# Side-chain replacements in a minibinder for the Pseudomonas spike base protein

The starting design is an 80-residue minibinder that lays its fourth strand along a Pseudomonas spike base protein of the RCAP_Rcc01079 family. Structures and binding changes are computed, not measured.

Target (possibly a single domain): MSRTSDSPASSAYAVTPSDTTVLSPLPRSLYVGVAGNVAIVPEDGTASVVFVAVAAGQILPIRAKKVMSTGTTASSIVAMY

Starting binder: SNYYNINILFGAEVNDGNDEIEVFKKKGKYYIDLLQGGGMQRAELKTKKAAIKEMKQLMKDQSKEMRKAIKKAIKAVKKQ

Modelled complex:
């Protein structure tokens, strides 16, 4: 199966919410294992954006360079790339 | 001139992989690498105090084993 911009992620890593750390490799999406709010900074942004009331098991299809500690109440977050 | 003052690596075996924290100083700045699975989270901080604060924040969503490793890293940085 060839890898394209539309193909599923092939790799993943656990994410610890942090106001300062930058994710690498840059994920194409985030898995949220425990429900709550997820505050992220998008790849091209400087300000955080909060996804409110994200359900357990939900996938957020956003290229986030940070998952913020401030504003994030969800947990068990996994970056997929 | 020497641009490395600290290079500290602590790890924990979590589930079926290895998680690690590395703390190092380069050109007067502190770097924290949190390695989990095939990825990494890097912080760049200007002071020892900021680096210690960040490590305490990073412990919040960690396994018991990894929290223990981060506490060791904090102690080691405080001694530098």
């Amino acid at each position: 199966m060839s890898r394209t911009s539309d193909s599923p992620a092939s790799s993943a890593y656990a994410v610890t919410p942090s106001d300062t750390t930058v994710l690498s490799p840059l994920p194409r999406s985030l898995y949220v294992g425990v429900a709550g709010n997820v505050a992220i900074v998008p790849e091209d942004g400087t300000a955080s954006v909060v996804f409110v009331a994200v359900a357990a098991g939900q996938i957020l299809p956003i290229r986030a360079k940070k998952v913020m500690s401030t504003g994030t109440t969800a947990s068990s977050i996994v970056a997929m790339y | 001139s020497n641009y490395y003052n600290i290079n500290i690596l602590f790890g924990a075996e979590v589930n079926d992989g290895n998680d690690e924290i590395e703390v190092f100083k380069k050109k007067g700045k502190y770097y924290i690498d949190l390695l989990q699975g095939g990825g990494m989270q890097r912080a760049e901080l200007k002071t020892k105090k900021a680096a210690i604060k960040e490590m305490k924040q990073l412990m919040k969503d960690q396994s018991k084993e990894m929290r223990k490793a981060i506490k060791k890293a904090i102690k080691a940085v405080k001694k530098q």

Binder Met40 and Arg42 pair, backbone to backbone, with target Ser24 and Val22. Between them, Gln41 reaches into the target loop running from Val15 to Thr21, which the binder's third strand and first helix also touch. Each mutant is made from the best design so far, the parent sequence. Replaced residues are always the binder's.

## Gly39 to Ser, Gln57 to Arg

Gly39 grazes target Tyr13, Ser24 and Pro25, and Gln57 grazes target Ser69. Predicted affinity falls sharply, and no reliable pose emerges. A side chain at 39 may crowd the strand pairing, though the arginine could also be responsible.

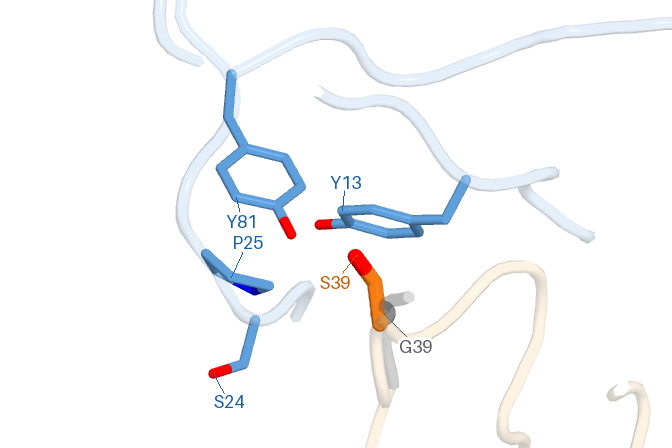
Gly39 to Ser, overlaid on the parent pose near target Tyr13, Ser24 and Pro25, with old side chain gray, new orange and target blue. Dashes in these pictures mark polar contacts in a single prediction; the description keeps to bonds found in a majority of the models.

## Gln36 to Phe, Ala43 to Ser, Glu54 to Tyr

Gln36 hydrogen-bonds to target Ala14 and Thr16, Ala43 packs against Thr20 and Thr21, and Glu54 hydrogen-bonds to Ser18 and Thr20. The mutant scores far below the parent, with its placement uncertain. Aromatic rings probably cannot reproduce those polar contacts, but no replacement is isolated.

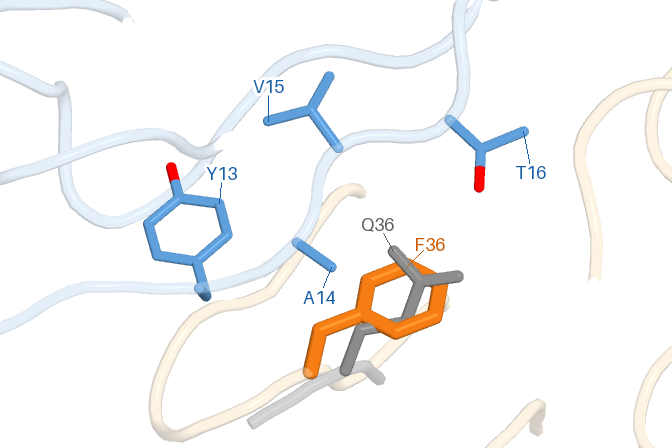
Gln36 to Phe, overlaid near target Ala14 and Thr16.

## Arg42 to Asp, Gln62 to His

Arg42 pairs with target Val22, and Gln62 hydrogen-bonds to target Thr16. Computed binding goes down steeply, leaving no dependable pose. Aspartate, a poor strand former, may loosen the pairing, or histidine may miss the threonine.

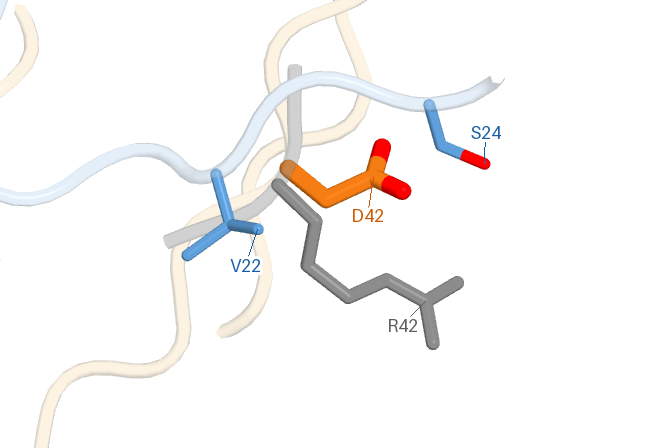
Arg42 to Asp, overlaid near target Val22 and Ser24.

## Gln41 to Ala, Arg42 to His, Asp61 to Glu

Gln41 packs against target Val15, Thr16, Thr21 and Leu23 and hydrogen-bonds to Thr21 and the Thr16 backbone. Arg42 pairs with target Val22, while Asp61 skims Thr16 and Pro17. Predicted affinity falls far, and the binder has no convincing placement. Losing the well-connected glutamine is a plausible but unisolated cause.

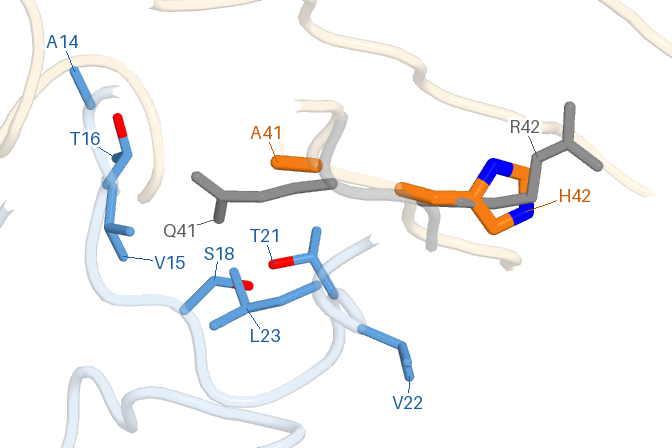
Gln41 to Ala and Arg42 to His, overlaid near target Thr16, Thr21 and Val22.

## Tyr31 to Trp

Tyr31, on the third strand, has no lasting target contact. The mutant scores above the parent and takes its place. Tryptophan also stays clear, but binder Gln57 now hydrogen-bonds to the target Pro17 backbone and Leu58 packs against Thr21, while Gln36 loses its Ala14 packing and Thr16 bond. The effect seems indirect, perhaps through the binder's own packing.

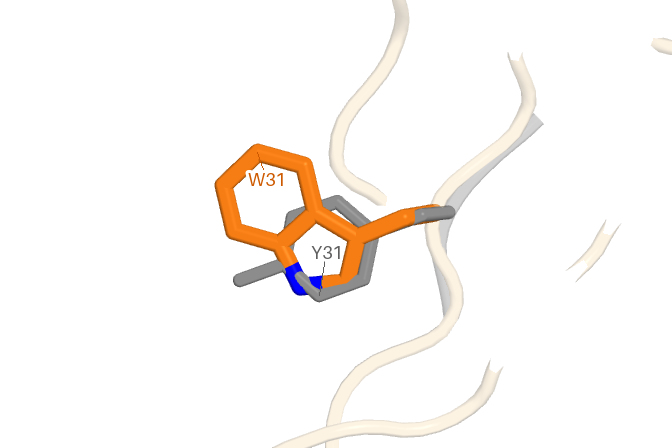
Tyr31 to Trp, with no target residue close enough to draw.

## Gly37 to Ile, Met40 to Phe, Asp61 to Tyr

Gly37 brushes target Ala12 and Tyr13, Met40 pairs with Ser24, and Asp61 skims Thr16 and Pro17. Computed binding goes down. Phe40 keeps the pairing and packs against target Ser24, while Tyr61 packs against Thr16 and Pro17 and hydrogen-bonds to Ser69. Although other contacts also form, binder Gln41 loses target Val15 and Gln57 loses Pro17, suggesting that the added bulk shifts the fit.

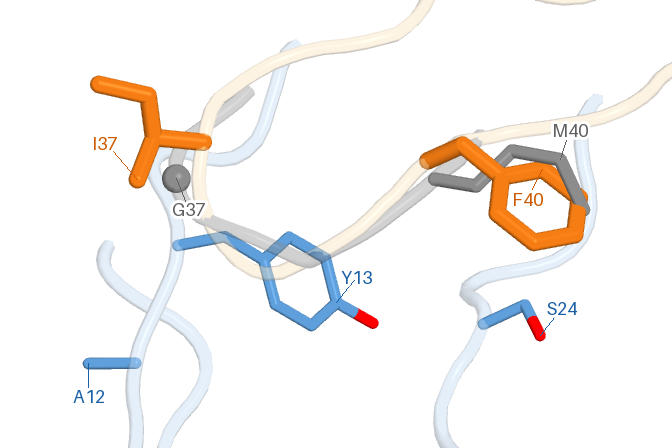
Met40 to Phe and Gly37 to Ile beside target Ala12, Tyr13 and Ser24.

## Gly37 to Leu

This time the loop glycine beside target Ala12 and Tyr13 changes alone. The result scores well below the parent. Leucine touches the same residues just as lightly, so contacts do not explain the drop. The loop may need backbone angles that glycine adopts more easily than leucine or isoleucine.

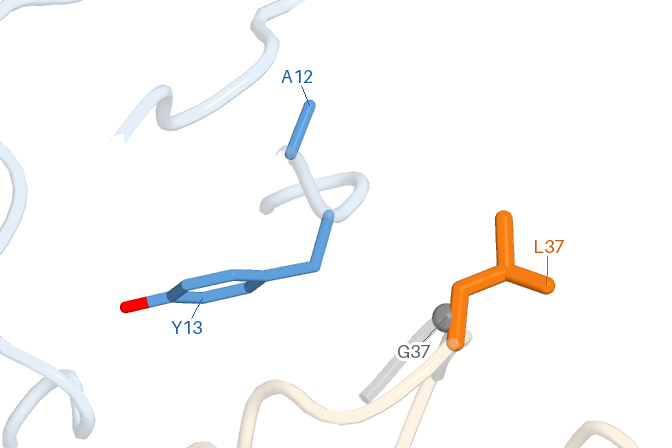
Gly37 to Leu beside target Ala12 and Tyr13.

## Gly39 to Gln, Gln57 to Arg, Leu58 to Trp

Gly39 lies by target Tyr13, Ser24 and Pro25, Gln57 hydrogen-bonds to Pro17 and Ser69, and Leu58 rests on Thr21. Predicted affinity falls heavily, without a trustworthy pose. Every replacement is larger, so any could cause crowding.

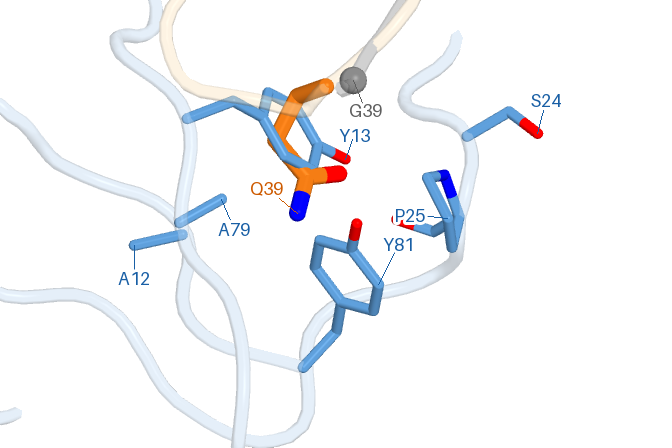
Gly39 to Gln, overlaid near target Tyr13, Ser24 and Tyr81.

## Asp61 to His

Asp61 makes only glancing contact with target Thr16 and Pro17. With histidine, computed binding goes down. The ring packs against both, and binder Leu34, Gln36 and Gln41 gain packing, but Gln57 loses its hydrogen bonds. As with tyrosine, a ring here may disturb the neighboring helix.

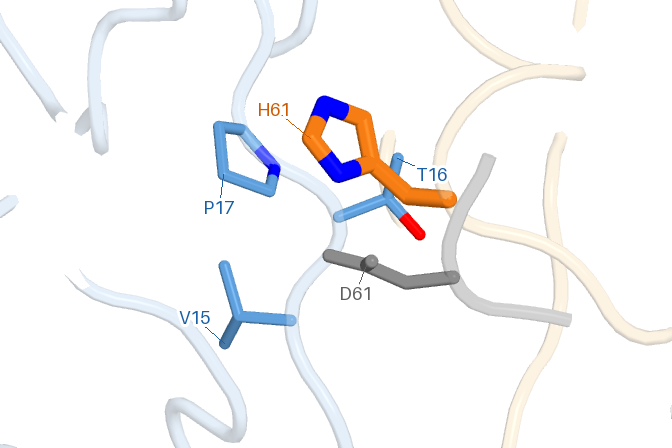
Asp61 to His beside target Thr16 and Pro17.

## Gly39 to Tyr, Leu45 to Ile, Leu58 to Ser

Gly39 borders target Tyr13, Ser24 and Pro25, while Leu45 and Leu58 cover Thr20 and Thr21 respectively. This mutant scores far below the parent and cannot be placed reliably. Tyrosine may not fit, and serine gives up nonpolar surface that suits a threonine methyl group.

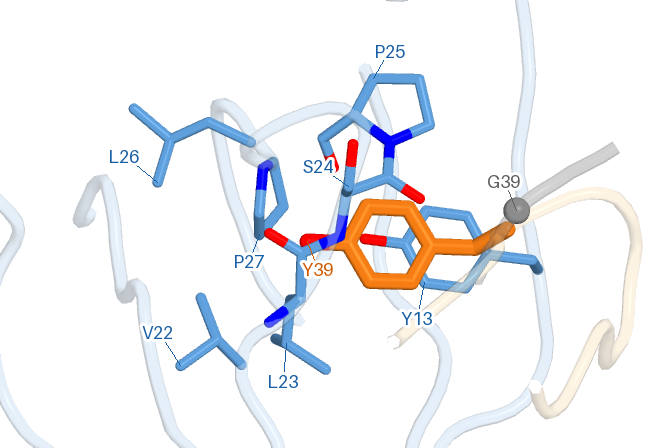
Gly39 to Tyr, overlaid near target Tyr13, Ser24 and Pro25.

## Gln41 to Trp

Gln41 sits against target Val15, Thr21 and Leu23, hydrogen-bonding to Thr16 and Thr21. Predicted affinity falls steeply, and the pose becomes uncertain. The indole is probably too broad, and it lacks the amide's ability to both donate and accept hydrogen bonds.

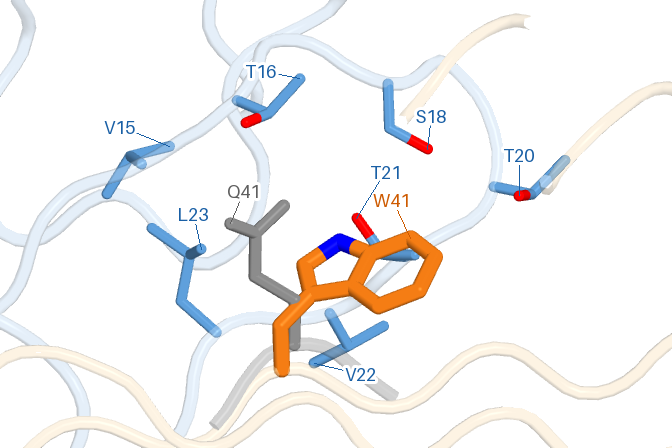
Gln41 to Trp, overlaid near target Val15, Thr16, Thr21 and Leu23.

## Gln36 to Met, Glu54 to Asn, Gln62 to Asn

Gln36 hydrogen-bonds to target Ala14, Glu54 to Ser18 and Thr20, and Gln62 to Thr16. Computed binding goes down sharply, with no credible pose. Methionine lacks an amide and the asparagines may fall short, though their separate effects are unknown.

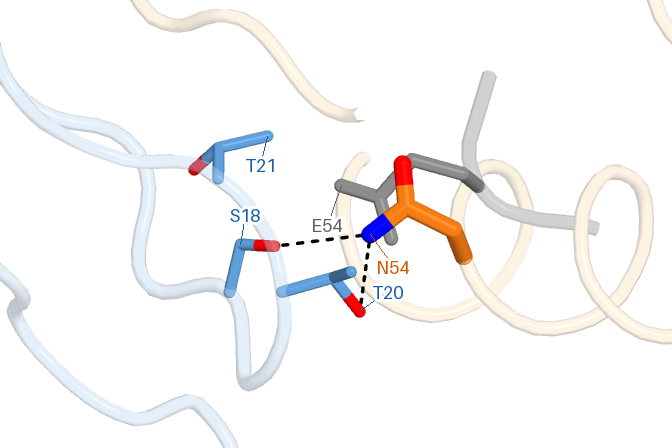
Glu54 to Asn, overlaid near target Ser18, Thr20 and Thr21.

## Gly11 to Gln, Tyr30 to Trp, Leu35 to Ile

None of these strand residues touches the target steadily. Predicted affinity rises, and all three replacements enter the parent sequence. They make no steady contact either, but the binder Gly38 backbone gains a hydrogen bond to target Tyr81, while Gln57 loses Ser69. Glutamine and isoleucine favor strands more than the residues they replace, so the sheet may be firmer.

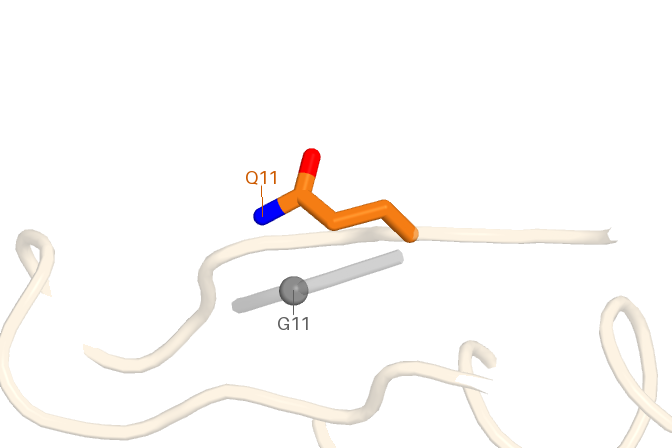
Gly11 to Gln, with the old binder overlaid on the new pose and no target residue nearby.

## Gly39 to Glu, Glu54 to Arg

Gly39 grazes target Tyr13, Ser24 and Pro25, and Glu54 accepts hydrogen bonds from Ser18 and Thr20. The pair scores far below the parent, and no pose is well supported. Arginine cannot stand in as an acceptor, and crowding at 39 is again possible.

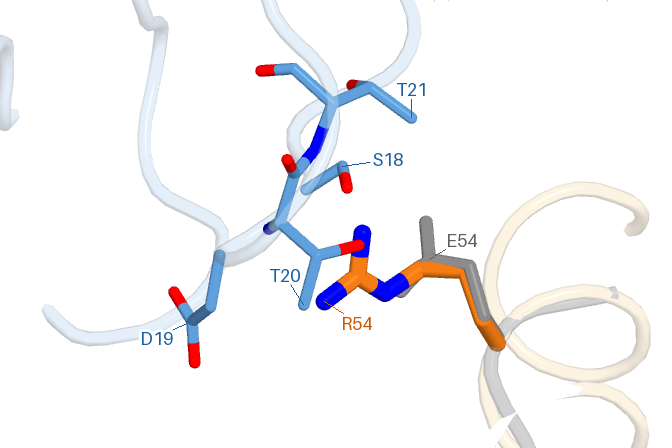
Glu54 to Arg, overlaid near target Ser18, Asp19 and Thr20.

## Gln41 to His

Gln41 still bridges target Thr16 and Thr21 beside Val15 and Leu23. Computed binding goes far down, with the placement unresolved. Histidine is polar and smaller than tryptophan, so the site seems to need glutamine's particular reach and flexibility.

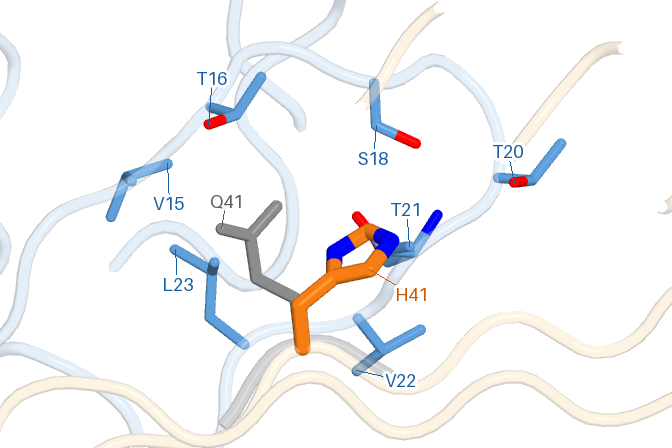
Gln41 to His, overlaid near target Val15, Thr16 and Thr21.

## Met55 to Leu, Gln57 to Val

In the helix, Met55 has no steady target contact and Gln57 hydrogen-bonds to the target Pro17 backbone. Predicted affinity rises, making this the parent. Leu55 stays off the target, and Val57 lightly touches Thr16, Pro17 and Ser18. The hydrogen bond appears dispensable here; either a compact side chain at 57 or better internal packing at 55 could explain the gain.

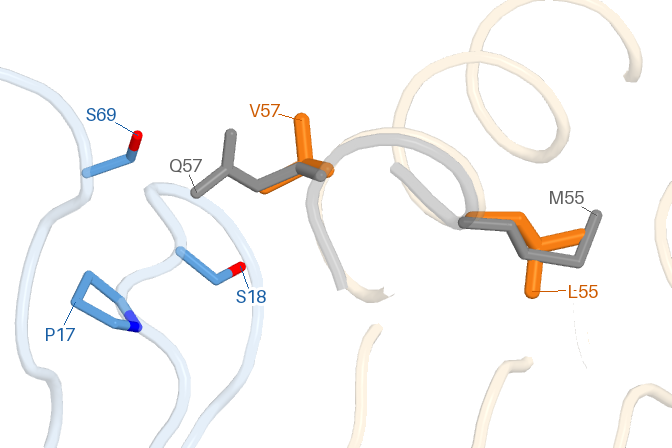
Gln57 to Val and Met55 to Leu, with target Pro17, Ser18 and Ser69.

## Gln62 to Ala

Gln62 hydrogen-bonds to target Thr16 from a binder loop. The mutant scores below the parent. Alanine has no steady contact, and although binder Gln36 picks up a bond to Thr16, that apparently does not compensate.

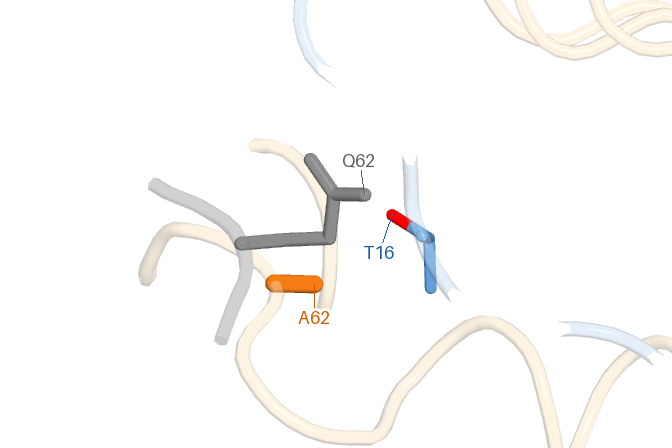
Gln62 to Ala near target Thr16.

## Leu34 to Asn

Leu34 by now only brushes target Thr16. Predicted affinity falls markedly. Asparagine loses that touch and binder Gln36 stops packing against target Ala14, though Val57 gains Ser18. Such small shifts hardly explain the drop; leucine may support the binder's fold beneath the interface.

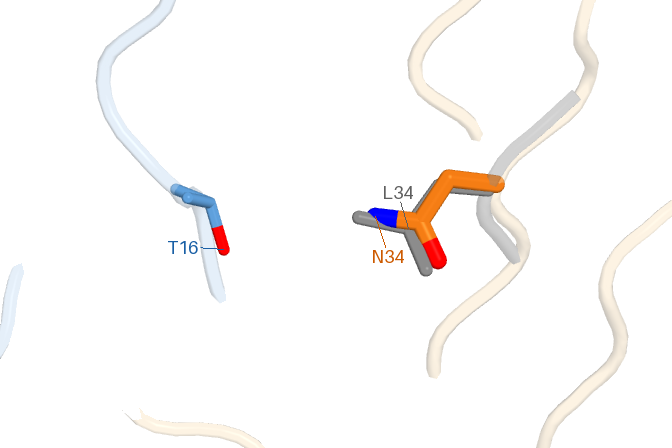
Leu34 to Asn near target Thr16.

## The resulting design and the target's preferences

The best design carries Gln11, Trp30, Trp31, Ile35, Leu55 and Val57. Its predicted binding is far above that of the start, and its interface is modelled with confidence.

Final binder: SNYYNINILFQAEVNDGNDEIEVFKKKGKWWIDLIQGGGMQRAELKTKKAAIKELKVLMKDQSKEMRKAIKKAIKAVKKQ

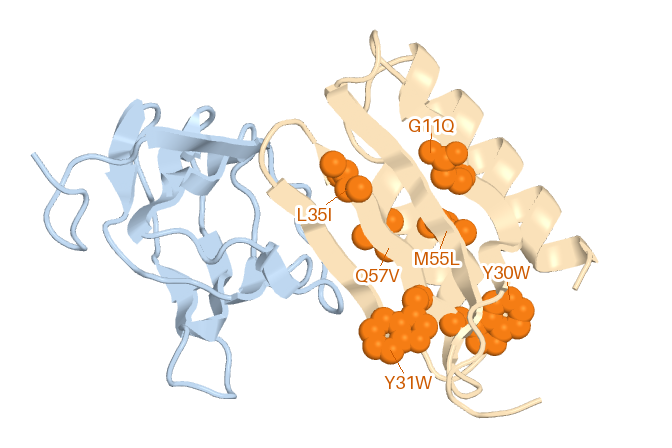
The final complex, target pale blue and binder pale orange, with changed side chains as orange spheres.

The predictions favor a binder strand paired through positions 40 and 42 with target Ser24 and Val22, with glutamine at 41 bridging Thr16 and Thr21. They also favor Gln62 against target Thr16, a nonpolar Leu34 and glycine at 37, each supported by a lone replacement.

Binder Gln36 bonds to target Ala14, the Gly38 backbone to Tyr81, and Glu54 to Ser18 and Thr20, while nonpolar Ala43, Leu45 and Leu58 cover the loop's threonines. These and Gly39 look worth keeping, though none was changed alone.

The models disfavor rings at 41 and 61, bulk at 37 and probably any side chain at 39. The predicted gains come mostly from replacements away from the target, which suggests preserving this polar interface and refining the fold behind it.